# Interface mutations in a nanobody designed against a BlaI/MecI/CopY family regulator

The target was a BlaI/MecI/CopY family transcriptional regulator from Actinomycetes.

Target sequence: MFGLGERESAIMDVLWTAERPMKVREVLDSLEGRRLAYTTVMTILDNLHRKEWVQRAMGGLAYRYVPAFSREEAAARALRQVLQASGDPDGALLYFAESATDRESELLRAALGKKQRRS

Starting nanobody, numbered sequentially along the chain: QVQLVESGGGLVQAGGSLKVSCAASGRTVSDLFMAWFRQAPGKEREFVSGITRSRYRFYADSVKGRFTISRDNTKNTVSLQMDSLKPEDTAVYYCAAQEITSYLSWDEKYFAYWGQGTQVTVSS

Modelled complex:
């Protein structure tokens, strides 16, 4: 999901849900139904850090991890990648807009209205 | 060229509330680690609160539960709502910004951009 492996996505979900900086132990304790070793969680967090998906918060005896961007931003980045990878980005966007649900149209109209407003 | 301008400082009685705001230009506030520091007379400047791109909020222990940091991307501002103010909250409050890297730090030496400060005075 979002170009991440299953374990990476699970850890990002923990971080986005927690809304607070987390140590390796805290991430491990929050992983439901997964039987991961402490060192495995640490390695995945190191990889996420190298990929710039998480930041390390400095302070105290151990690093704490923070998502580098929101879940919504990650989703938006993934959507743009799909659009850019299509053979016709403009056509794909138009087709999506023409087939948008009532809820999607409402959200898009509100968001675009804000961009067009003058103060 | 990032410029930060604080506003909203003033005199308030103990137990009262005050909101300080920081307007940024040259950069979008969500592209920086935005923070508030404060410096009381005769004291070192200290971290008060910060907000990350992912909207994680950080608070010094002395202000937790009383202060709330927020970010308004439309106005390109960061604000600090200060409730239940005490005389020891009297200080010059500085808006500061750190470039987003793989590390976060509350140490002032890692903050590249600073405002001029706004005075907050809490009388008993």
């Amino acid at each position: 999901m979002f170009g991440l492996g299953e374990r990476e996505s699970a850890i990002m979900d923990v971080l986005w849900t927690a809304e607070r900086p987390m140590k390796v132990r805290e991430v491990l304790d929050s992983l439901e139904g997964r039987r991961l070793a402490y060192t495995t969680v640490m390695t995945i967090l190191d990889n996420l850090h190298r990929k710039e998906w998480v930041q390390r918060a400095m302070g105290g005896l151990a690093y704490r991890y923070v998502p580098a961007f929101s879940r919504e931003e990650a989703a938006a980045r993934a959507l743009r990648q799909v659009l850019q990878a299509s053979g016709d980005p403009d056509g794909a966007l138009l087709y999506f807009a023409e087939s948008a649900t009532d809820r999607e149209s409402e959200l898009l109209r509100a968001a675009l209205g804000k961009k067009q407003r003058r103060s | 060229q990032v410029q930060l301008v604080e506003s909203g400082g003033g005199l308030v009685q103990a137990g009262g509330s005050l909101k300080v705001s920081c307007a940024a230009s040259g950069r979008t506030v969500s592209d920086l680690f935005m923070a508030w520091f404060r410096q009381a007379p005769g004291k070192e400047r200290e971290f008060v609160s910060g907000i990350t791109r992912s909207r994680y909020r950080f608070y010094a222990d002395s202000v937790k539960g009383r202060f709330t940091i927020s970010r308004d991307n439309t106005k390109n501002t960061v604000s600090l709502q200060m409730d239940s103010l005490k005389p020891e909250d009297t200080a010059v409050y500085y808006c500061a910004a750190q470039e987003i890297t793989s590390y976060l730090s509350w140490d002032e030496k890692y903050f590249a951009y600073w405002g001029q400060g706004t005075q907050v005075t809490v009388s008993s």

All structures and effects on binding were computed, and are at best reasonable estimates rather than measurements.

## 1. Glu99→Val

After Glu99→Val in CDR3, the binder was predicted to show a large loss in affinity relative to the incumbent, here the starting design. Glu99 had made no stable contact with the target, yet the mutant could not be placed on it reliably. The contacts did not explain this loss, although the glutamate may have helped to shape the loop. The mutation was discarded.

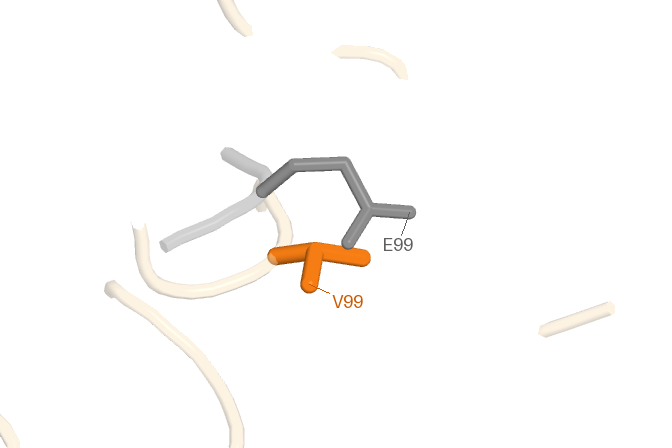
Glu99→Val, with the old side chain gray and the new one orange; target residues, blue in the close-ups, are too distant to appear here. These views use one predicted model apiece and draw its polar contacts as dashes; only those that persist from model to model count as bonds in the text.

## 2. Ile100→Thr

Predicted affinity for the target after Ile100→Thr in CDR3 was sharply reduced, and the incumbent stayed. Ile100 had only grazed target Gln55, but with threonine the binding mode became uncertain. So marginal a contact hardly accounted for the effect. A smaller, more polar side chain may have given the loop less internal support.

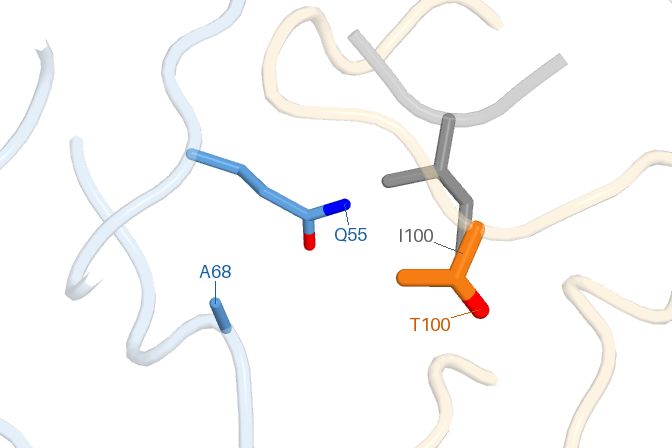
Ile100→Thr, with target Gln55 and Ala68.

## 3. Thr52→Arg

The mutation Thr52→Arg in CDR2 made the binder's modelled hold on the target much looser and was rejected. Thr52 had brushed against Val66, on a strand of the target, whereas the mutant had no dependable placement. Arginine is long and charged, and probably fitted poorly where a compact side chain had faced a nonpolar surface.

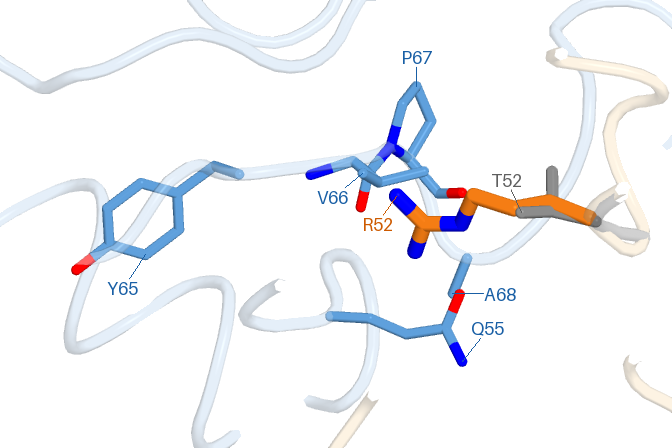
Thr52→Arg overlaid on the incumbent's pose, with target Gln55 and Tyr65 to Ala68.

## 4. Arg53→Thr and Ser54→Asp

Benchmarked against the incumbent, the CDR2 mutant carrying Arg53→Thr and Ser54→Asp ranked far lower for predicted binding and was dropped. Binder Arg53 had formed a salt bridge with Glu73 on a target helix, while lying near the like charge of target Arg77. Binder Ser54 had hydrogen-bonded to the backbone of target Pro67 and rested against Pro67 and Phe69.

No convincing complex emerged for the mutant. Removing a positive charge and adding a negative one plausibly disfavored the approach to Glu73, but this comparison could not separate the two effects.

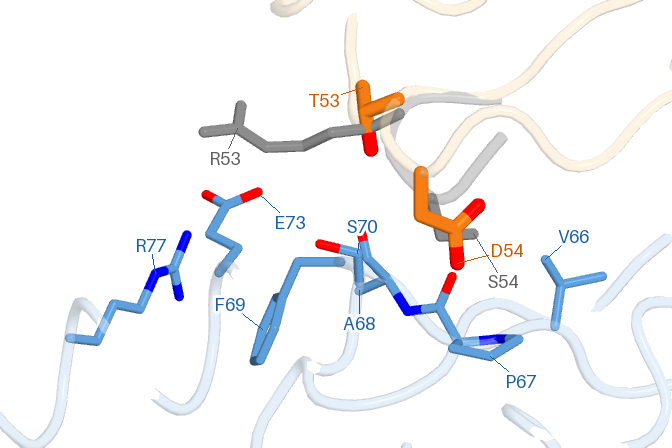
Arg53→Thr and Ser54→Asp overlaid on the incumbent's pose, with target Pro67, Phe69, Glu73 and Arg77.

## 5. Ser54→Asp

Were the binder to take on Ser54→Asp alone, the predicted result would be a severe loss of binding, so the incumbent was retained. Even with binder Arg53 intact, the serine's contacts with target Pro67 and Phe69 gave way to an unresolved interface. A carboxylate is costly to strip of water, and was probably unwelcome beside these nonpolar rings and near target Glu73.

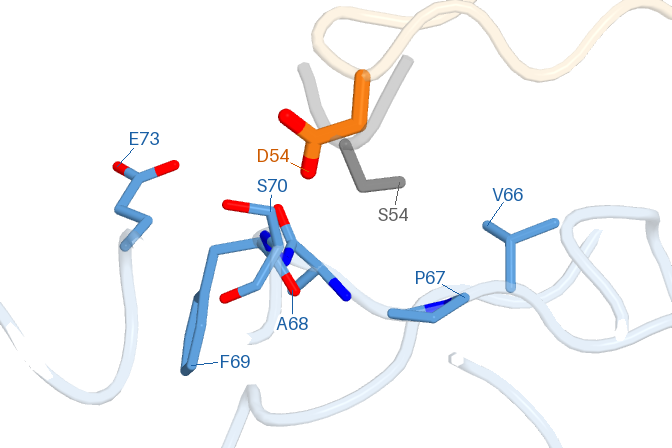
Ser54→Asp, with target Val66 to Ser70 and Glu73.

## 6. Ser54→Thr and Phe58→Leu

The expected effect on affinity of Ser54→Thr with Phe58→Leu was strongly detrimental, and neither was kept. In CDR2, Phe58 had lain against target Pro21 and Val66, and Ser54 against target Pro67 and Phe69. The mutant's contacts could not be assigned with confidence. Leucine may have covered the nonpolar patch less well than an aromatic ring, but its effect was not isolated from that of threonine.

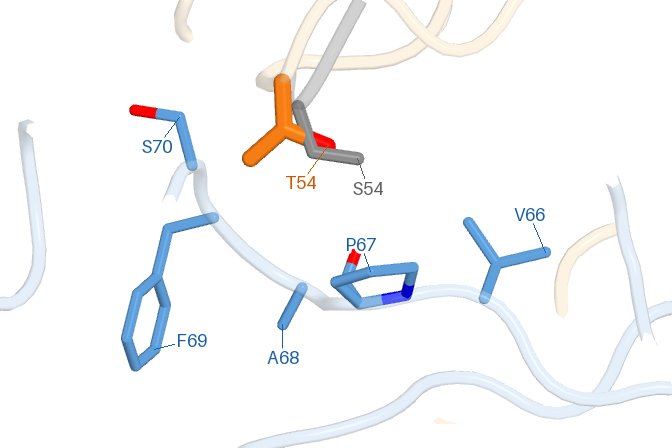
Ser54→Thr overlaid on the incumbent's pose, with target Val66 to Ser70.

## 7. Ser54→Glu and Tyr56→Arg

After Ser54→Glu and Tyr56→Arg, the binder showed a large loss in computed affinity relative to the incumbent, which stood. Tyr56 in CDR2 had hydrogen-bonded to the backbone of target Leu15 and nestled among target Glu19, Arg20, Pro21, Val66 and Pro67. The mutant lacked a credible binding mode. Arginine may have been a poor substitute for that ring, particularly beside Arg20, while glutamate again brought negative charge to binder position 54. Either could have been responsible.

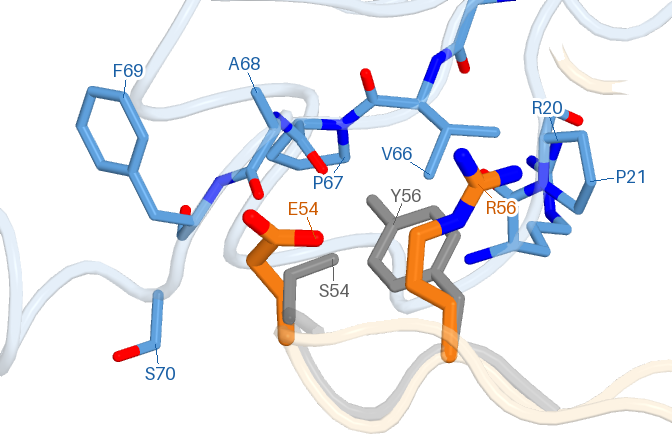
Ser54→Glu and Tyr56→Arg overlaid on the incumbent's pose, with target Arg20, Pro21 and Tyr65 to Ser70.

## 8. Arg53→Tyr

Modelled affinity after Arg53→Tyr was greatly reduced, and the mutation was set aside. Tyrosine could not reproduce the arginine's salt bridge with target Glu73, and the mutant's position on the target was uncertain. The attraction to Glu73 therefore appeared to be worth more than any relief from repulsion by target Arg77.

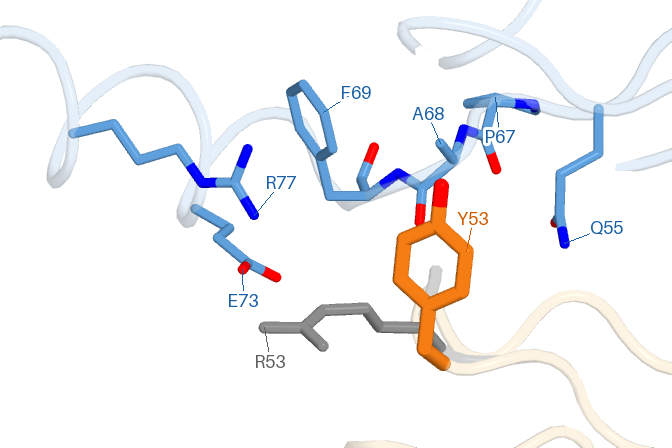
Arg53→Tyr overlaid on the incumbent's pose, with target Phe69, Glu73 and Arg77.

## 9. Leu104→Gly

With Leu104→Gly in CDR3, the binder's predicted hold became far looser, leaving the incumbent in place. Leu104 had paired its backbone with those of target Arg56 and Met58, while its side chain covered target Gln55, Ala57 and Val66. No trustworthy complex was obtained with glycine. Removing the side chain probably both sacrificed this packing and made the loop too flexible to lie along the target strand.

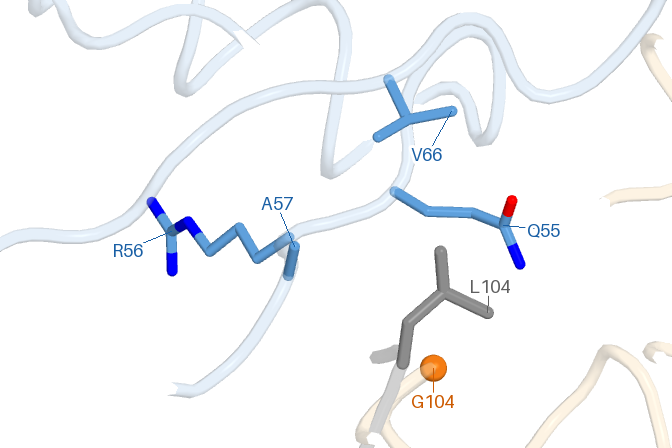
Leu104→Gly overlaid on the incumbent's pose, with target Gln55, Arg56, Ala57 and Val66.

## 10. Ser102→Tyr

Compared with the incumbent, the Ser102→Tyr mutant ranked much lower for computed binding and was discarded. Ser102 in CDR3 had sat against His49 on a target helix, hydrogen-bonding to it through both backbone and side chain, and had also paired with the backbone of target Arg56. The mutant could not be positioned reliably, suggesting that this close approach left too little room for a bulky ring.

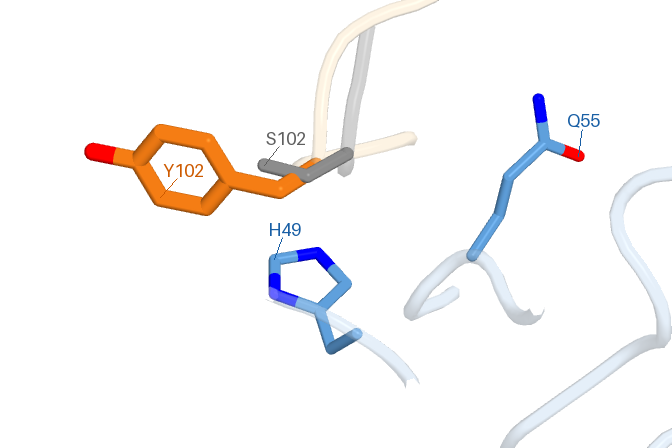
Ser102→Tyr, with target His49 and Gln55.

## 11. Thr52→Arg and Tyr56→Phe

Taking on Thr52→Arg and Tyr56→Phe was predicted to cause a major loss of binding, and the pair was rejected. The mutant's interface was poorly defined. Phenylalanine preserved the ring at binder position 56 but lacked the hydroxyl for bonding to the backbone of target Leu15. Because Thr52→Arg, near target Val66, had already been highly damaging alone, little could be inferred about that hydroxyl.

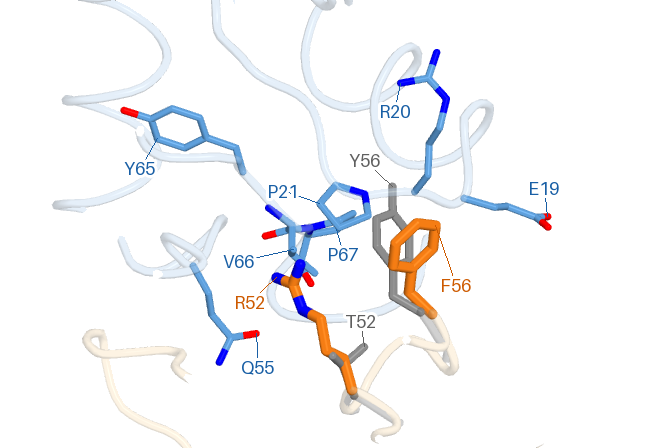
Thr52→Arg and Tyr56→Phe overlaid on the incumbent's pose, with target Glu19 to Pro21, Val66 and Pro67.

## 12. Leu104→Val

Essentially no effect on affinity was expected from Leu104→Val, so the incumbent kept its leucine. Valine maintained the backbone hydrogen bonds with target Arg56 and Met58 and the contact with Ala57, but no longer reached Gln55 or Val66. Elsewhere, binder Tyr56 gained a hydrogen bond to the backbone of target Arg20, and binder Tyr110 met target Met58. Set beside the glycine mutant, this suggested that a smaller aliphatic side chain sufficed, provided the backbone pairing survived.

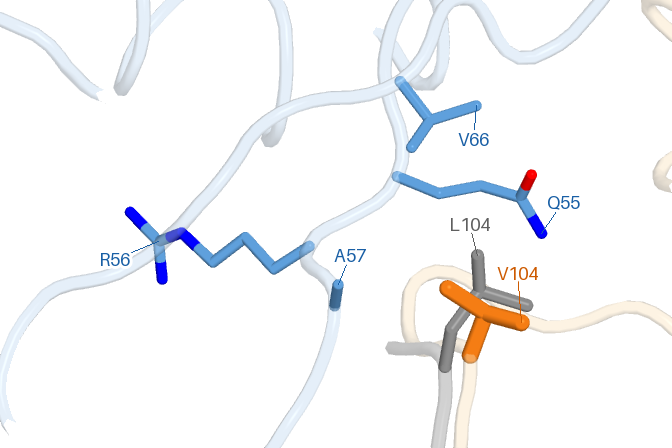
Leu104→Val, with target Gln55, Arg56, Ala57 and Val66.

## 13. Ile100→Val and Ser102→His

After Ile100→Val and Ser102→His, the binder was expected to show a steep loss in affinity, and neither mutation was carried forward. The light contact of Ile100 with target Gln55 and the bonds from Ser102 to target His49 gave way to an uncertain arrangement. Histidine may have crowded His49, as proposed for tyrosine, but binder position 100 had also been sensitive, so the cause remained ambiguous.

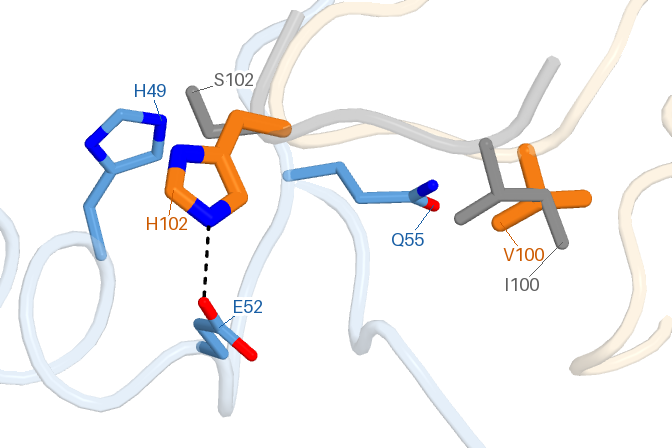
Ile100→Val and Ser102→His, with target His49, Glu52 and Gln55.

## 14. Tyr56→Asp and Thr101→Val

Computed affinity after Tyr56→Asp and Thr101→Val was heavily reduced, and the starting design remained the incumbent. The mutant yielded no reliable complex. Aspartate was probably too small and polar to replace the tyrosine against target Pro21, Val66 and Pro67, and may have been repelled by target Glu19. Thr101 in CDR3 had bonded to target Gln55 through its backbone, as valine could in principle, although a contribution from this mutation was not excluded.

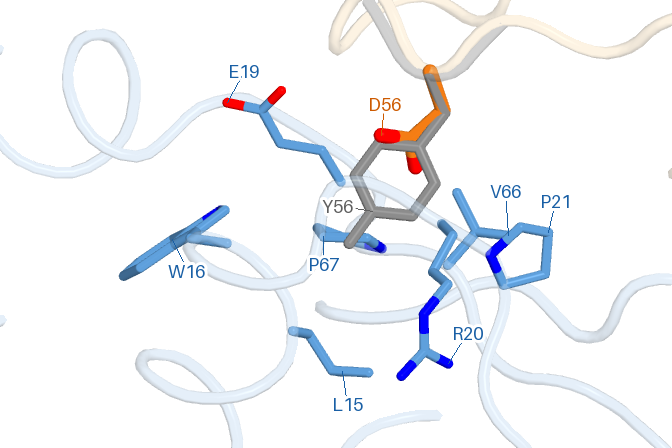
Tyr56→Asp overlaid on the incumbent's pose, with target Leu15, Glu19 to Pro21, Val66 and Pro67.

## 15. Leu32→Asn and Tyr103→Asp

The mutations Leu32→Asn and Tyr103→Asp made the binder's predicted hold much tighter, and this mutant became the incumbent. Tyr103 in CDR3 had leaned against target His49, Arg56, Met58 and Tyr63. Aspartate instead formed a hydrogen bond to His49 and a salt bridge with Arg56. Position 32 in CDR1 made no persistent target contact before or after.

Elsewhere, binder Arg53 settled against target Ala68 and bonded to its backbone, and binder Phe58 reached target Arg64. Binder Tyr56 lost its contact with target Pro21, and binder Leu104 its backbone bond with target Met58. Matching the charge of Arg56 was a plausible source of the gain, but neither mutation was tested alone, and Asn32 may have acted indirectly.

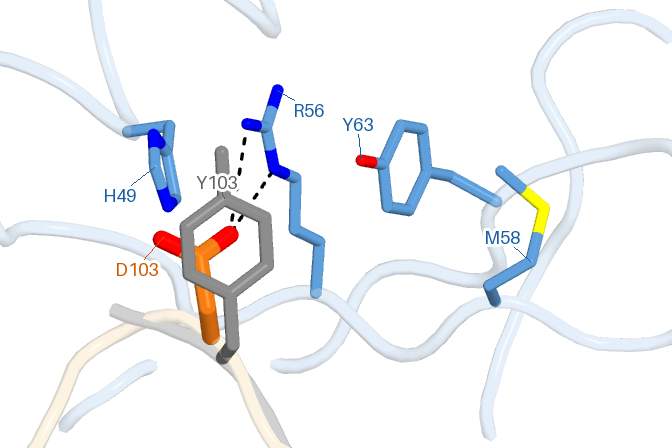
Tyr103→Asp, with target His49, Arg56, Met58 and Tyr63.

## 16. Trp106→Phe

Benchmarked against the new incumbent, the Trp106→Phe mutant ranked higher for predicted binding and replaced it. In the incumbent, this CDR3 tryptophan had touched target Ala57, Met58 and Gly59, whereas phenylalanine touched only Ala57. The reduced contact did not itself explain the gain. The smaller ring may have been easier to accommodate beside the target strand.

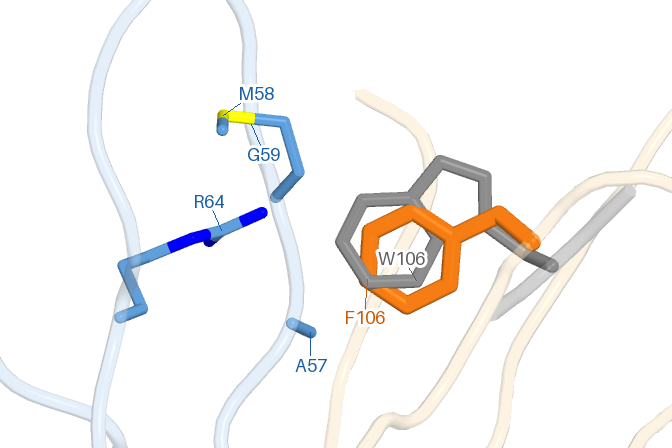
Trp106→Phe, with target Ala57, Met58, Gly59 and Arg64.

## 17. Thr101→Ser

Were the binder to take on Thr101→Ser, no appreciable change in binding would be expected, and threonine was therefore retained. Both residues hydrogen-bonded to target Gln55 through their own backbone. The methyl group that distinguishes threonine from serine thus seemed to contribute little.

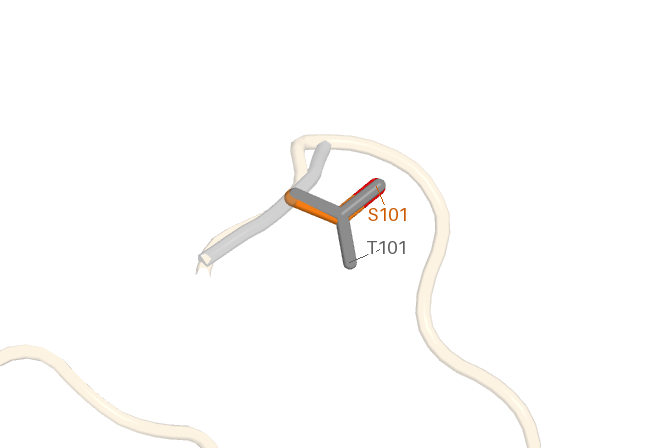
Thr101→Ser, with no target residue near enough to be drawn.

## 18. Ser54→Ile

The predicted effect of Ser54→Ile on affinity was beneficial, and the mutation was adopted. In the incumbent, Ser54 had bonded to the backbone of target Pro67 and touched target Phe69. Isoleucine gave up the hydrogen bond but lay against both rings. Binder Arg53 also ceased to rest on target Ala68 and was no longer close to target Arg77.

Nonpolar packing apparently more than repaid the lost bond. This suggested that aspartate had failed here because of its charge, although it had been tested in a different background.

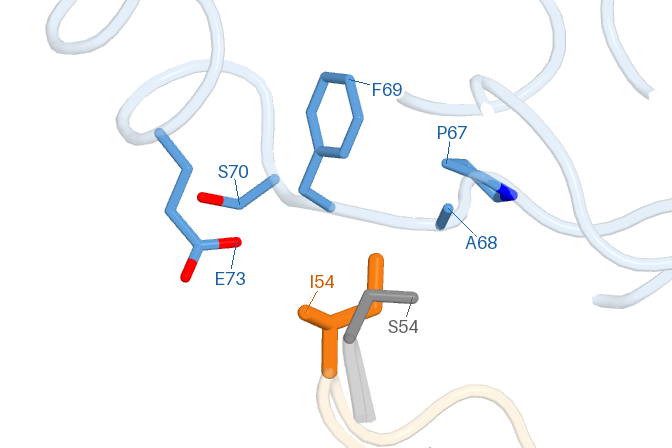
Ser54→Ile, with target Pro67 to Ser70 and Glu73.

## The final design and the target's preferences

The best design carried Leu32→Asn, Ser54→Ile, Tyr103→Asp and Trp106→Phe. It ranked far above the starting nanobody for predicted binding, and its interface was modelled with confidence.

Final sequence: QVQLVESGGGLVQAGGSLKVSCAASGRTVSDNFMAWFRQAPGKEREFVSGITRIRYRFYADSVKGRFTISRDNTKNTVSLQMDSLKPEDTAVYYCAAQEITSDLSFDEKYFAYWGQGTQVTVSS

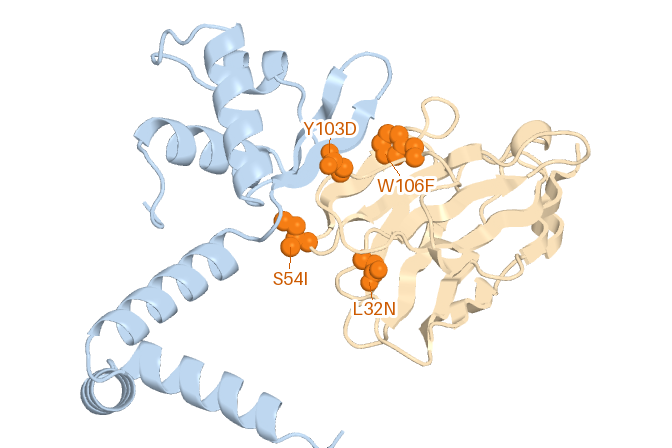
The final complex, with the target pale blue, the binder pale orange and the side chains that differ from the start as orange spheres.

CDR2 and CDR3 carried the modelled interface. In CDR2, the predictions favored a positive side chain at position 53, opposite target Glu73, and a nonpolar one at 54, against target Pro67 and Phe69. Binder Tyr56 bonded to the backbone of target Leu15 and Trp16 and, with binder Phe58, covered the surface around target Pro21 and Val66. Both aromatics seemed worth keeping, although neither was mutated alone.

In CDR3, the predictions favored a backbone paired with the target strand at Arg56, with a small residue at binder position 102 and leucine or valine at 104. The favored design had aspartate at 103, introduced alongside Asn32, facing target His49 and Arg56. Phenylalanine was preferred to tryptophan at binder position 106, while threonine and serine served about equally at 101.

The predictions argued against arginine at binder position 52, loss of the positive charge at 53, negative charge at 54, bulky rings at 102 and glycine at 104. They also favored leaving binder Glu99 and Ile100 in place, even though these residues had little or no contact with the target.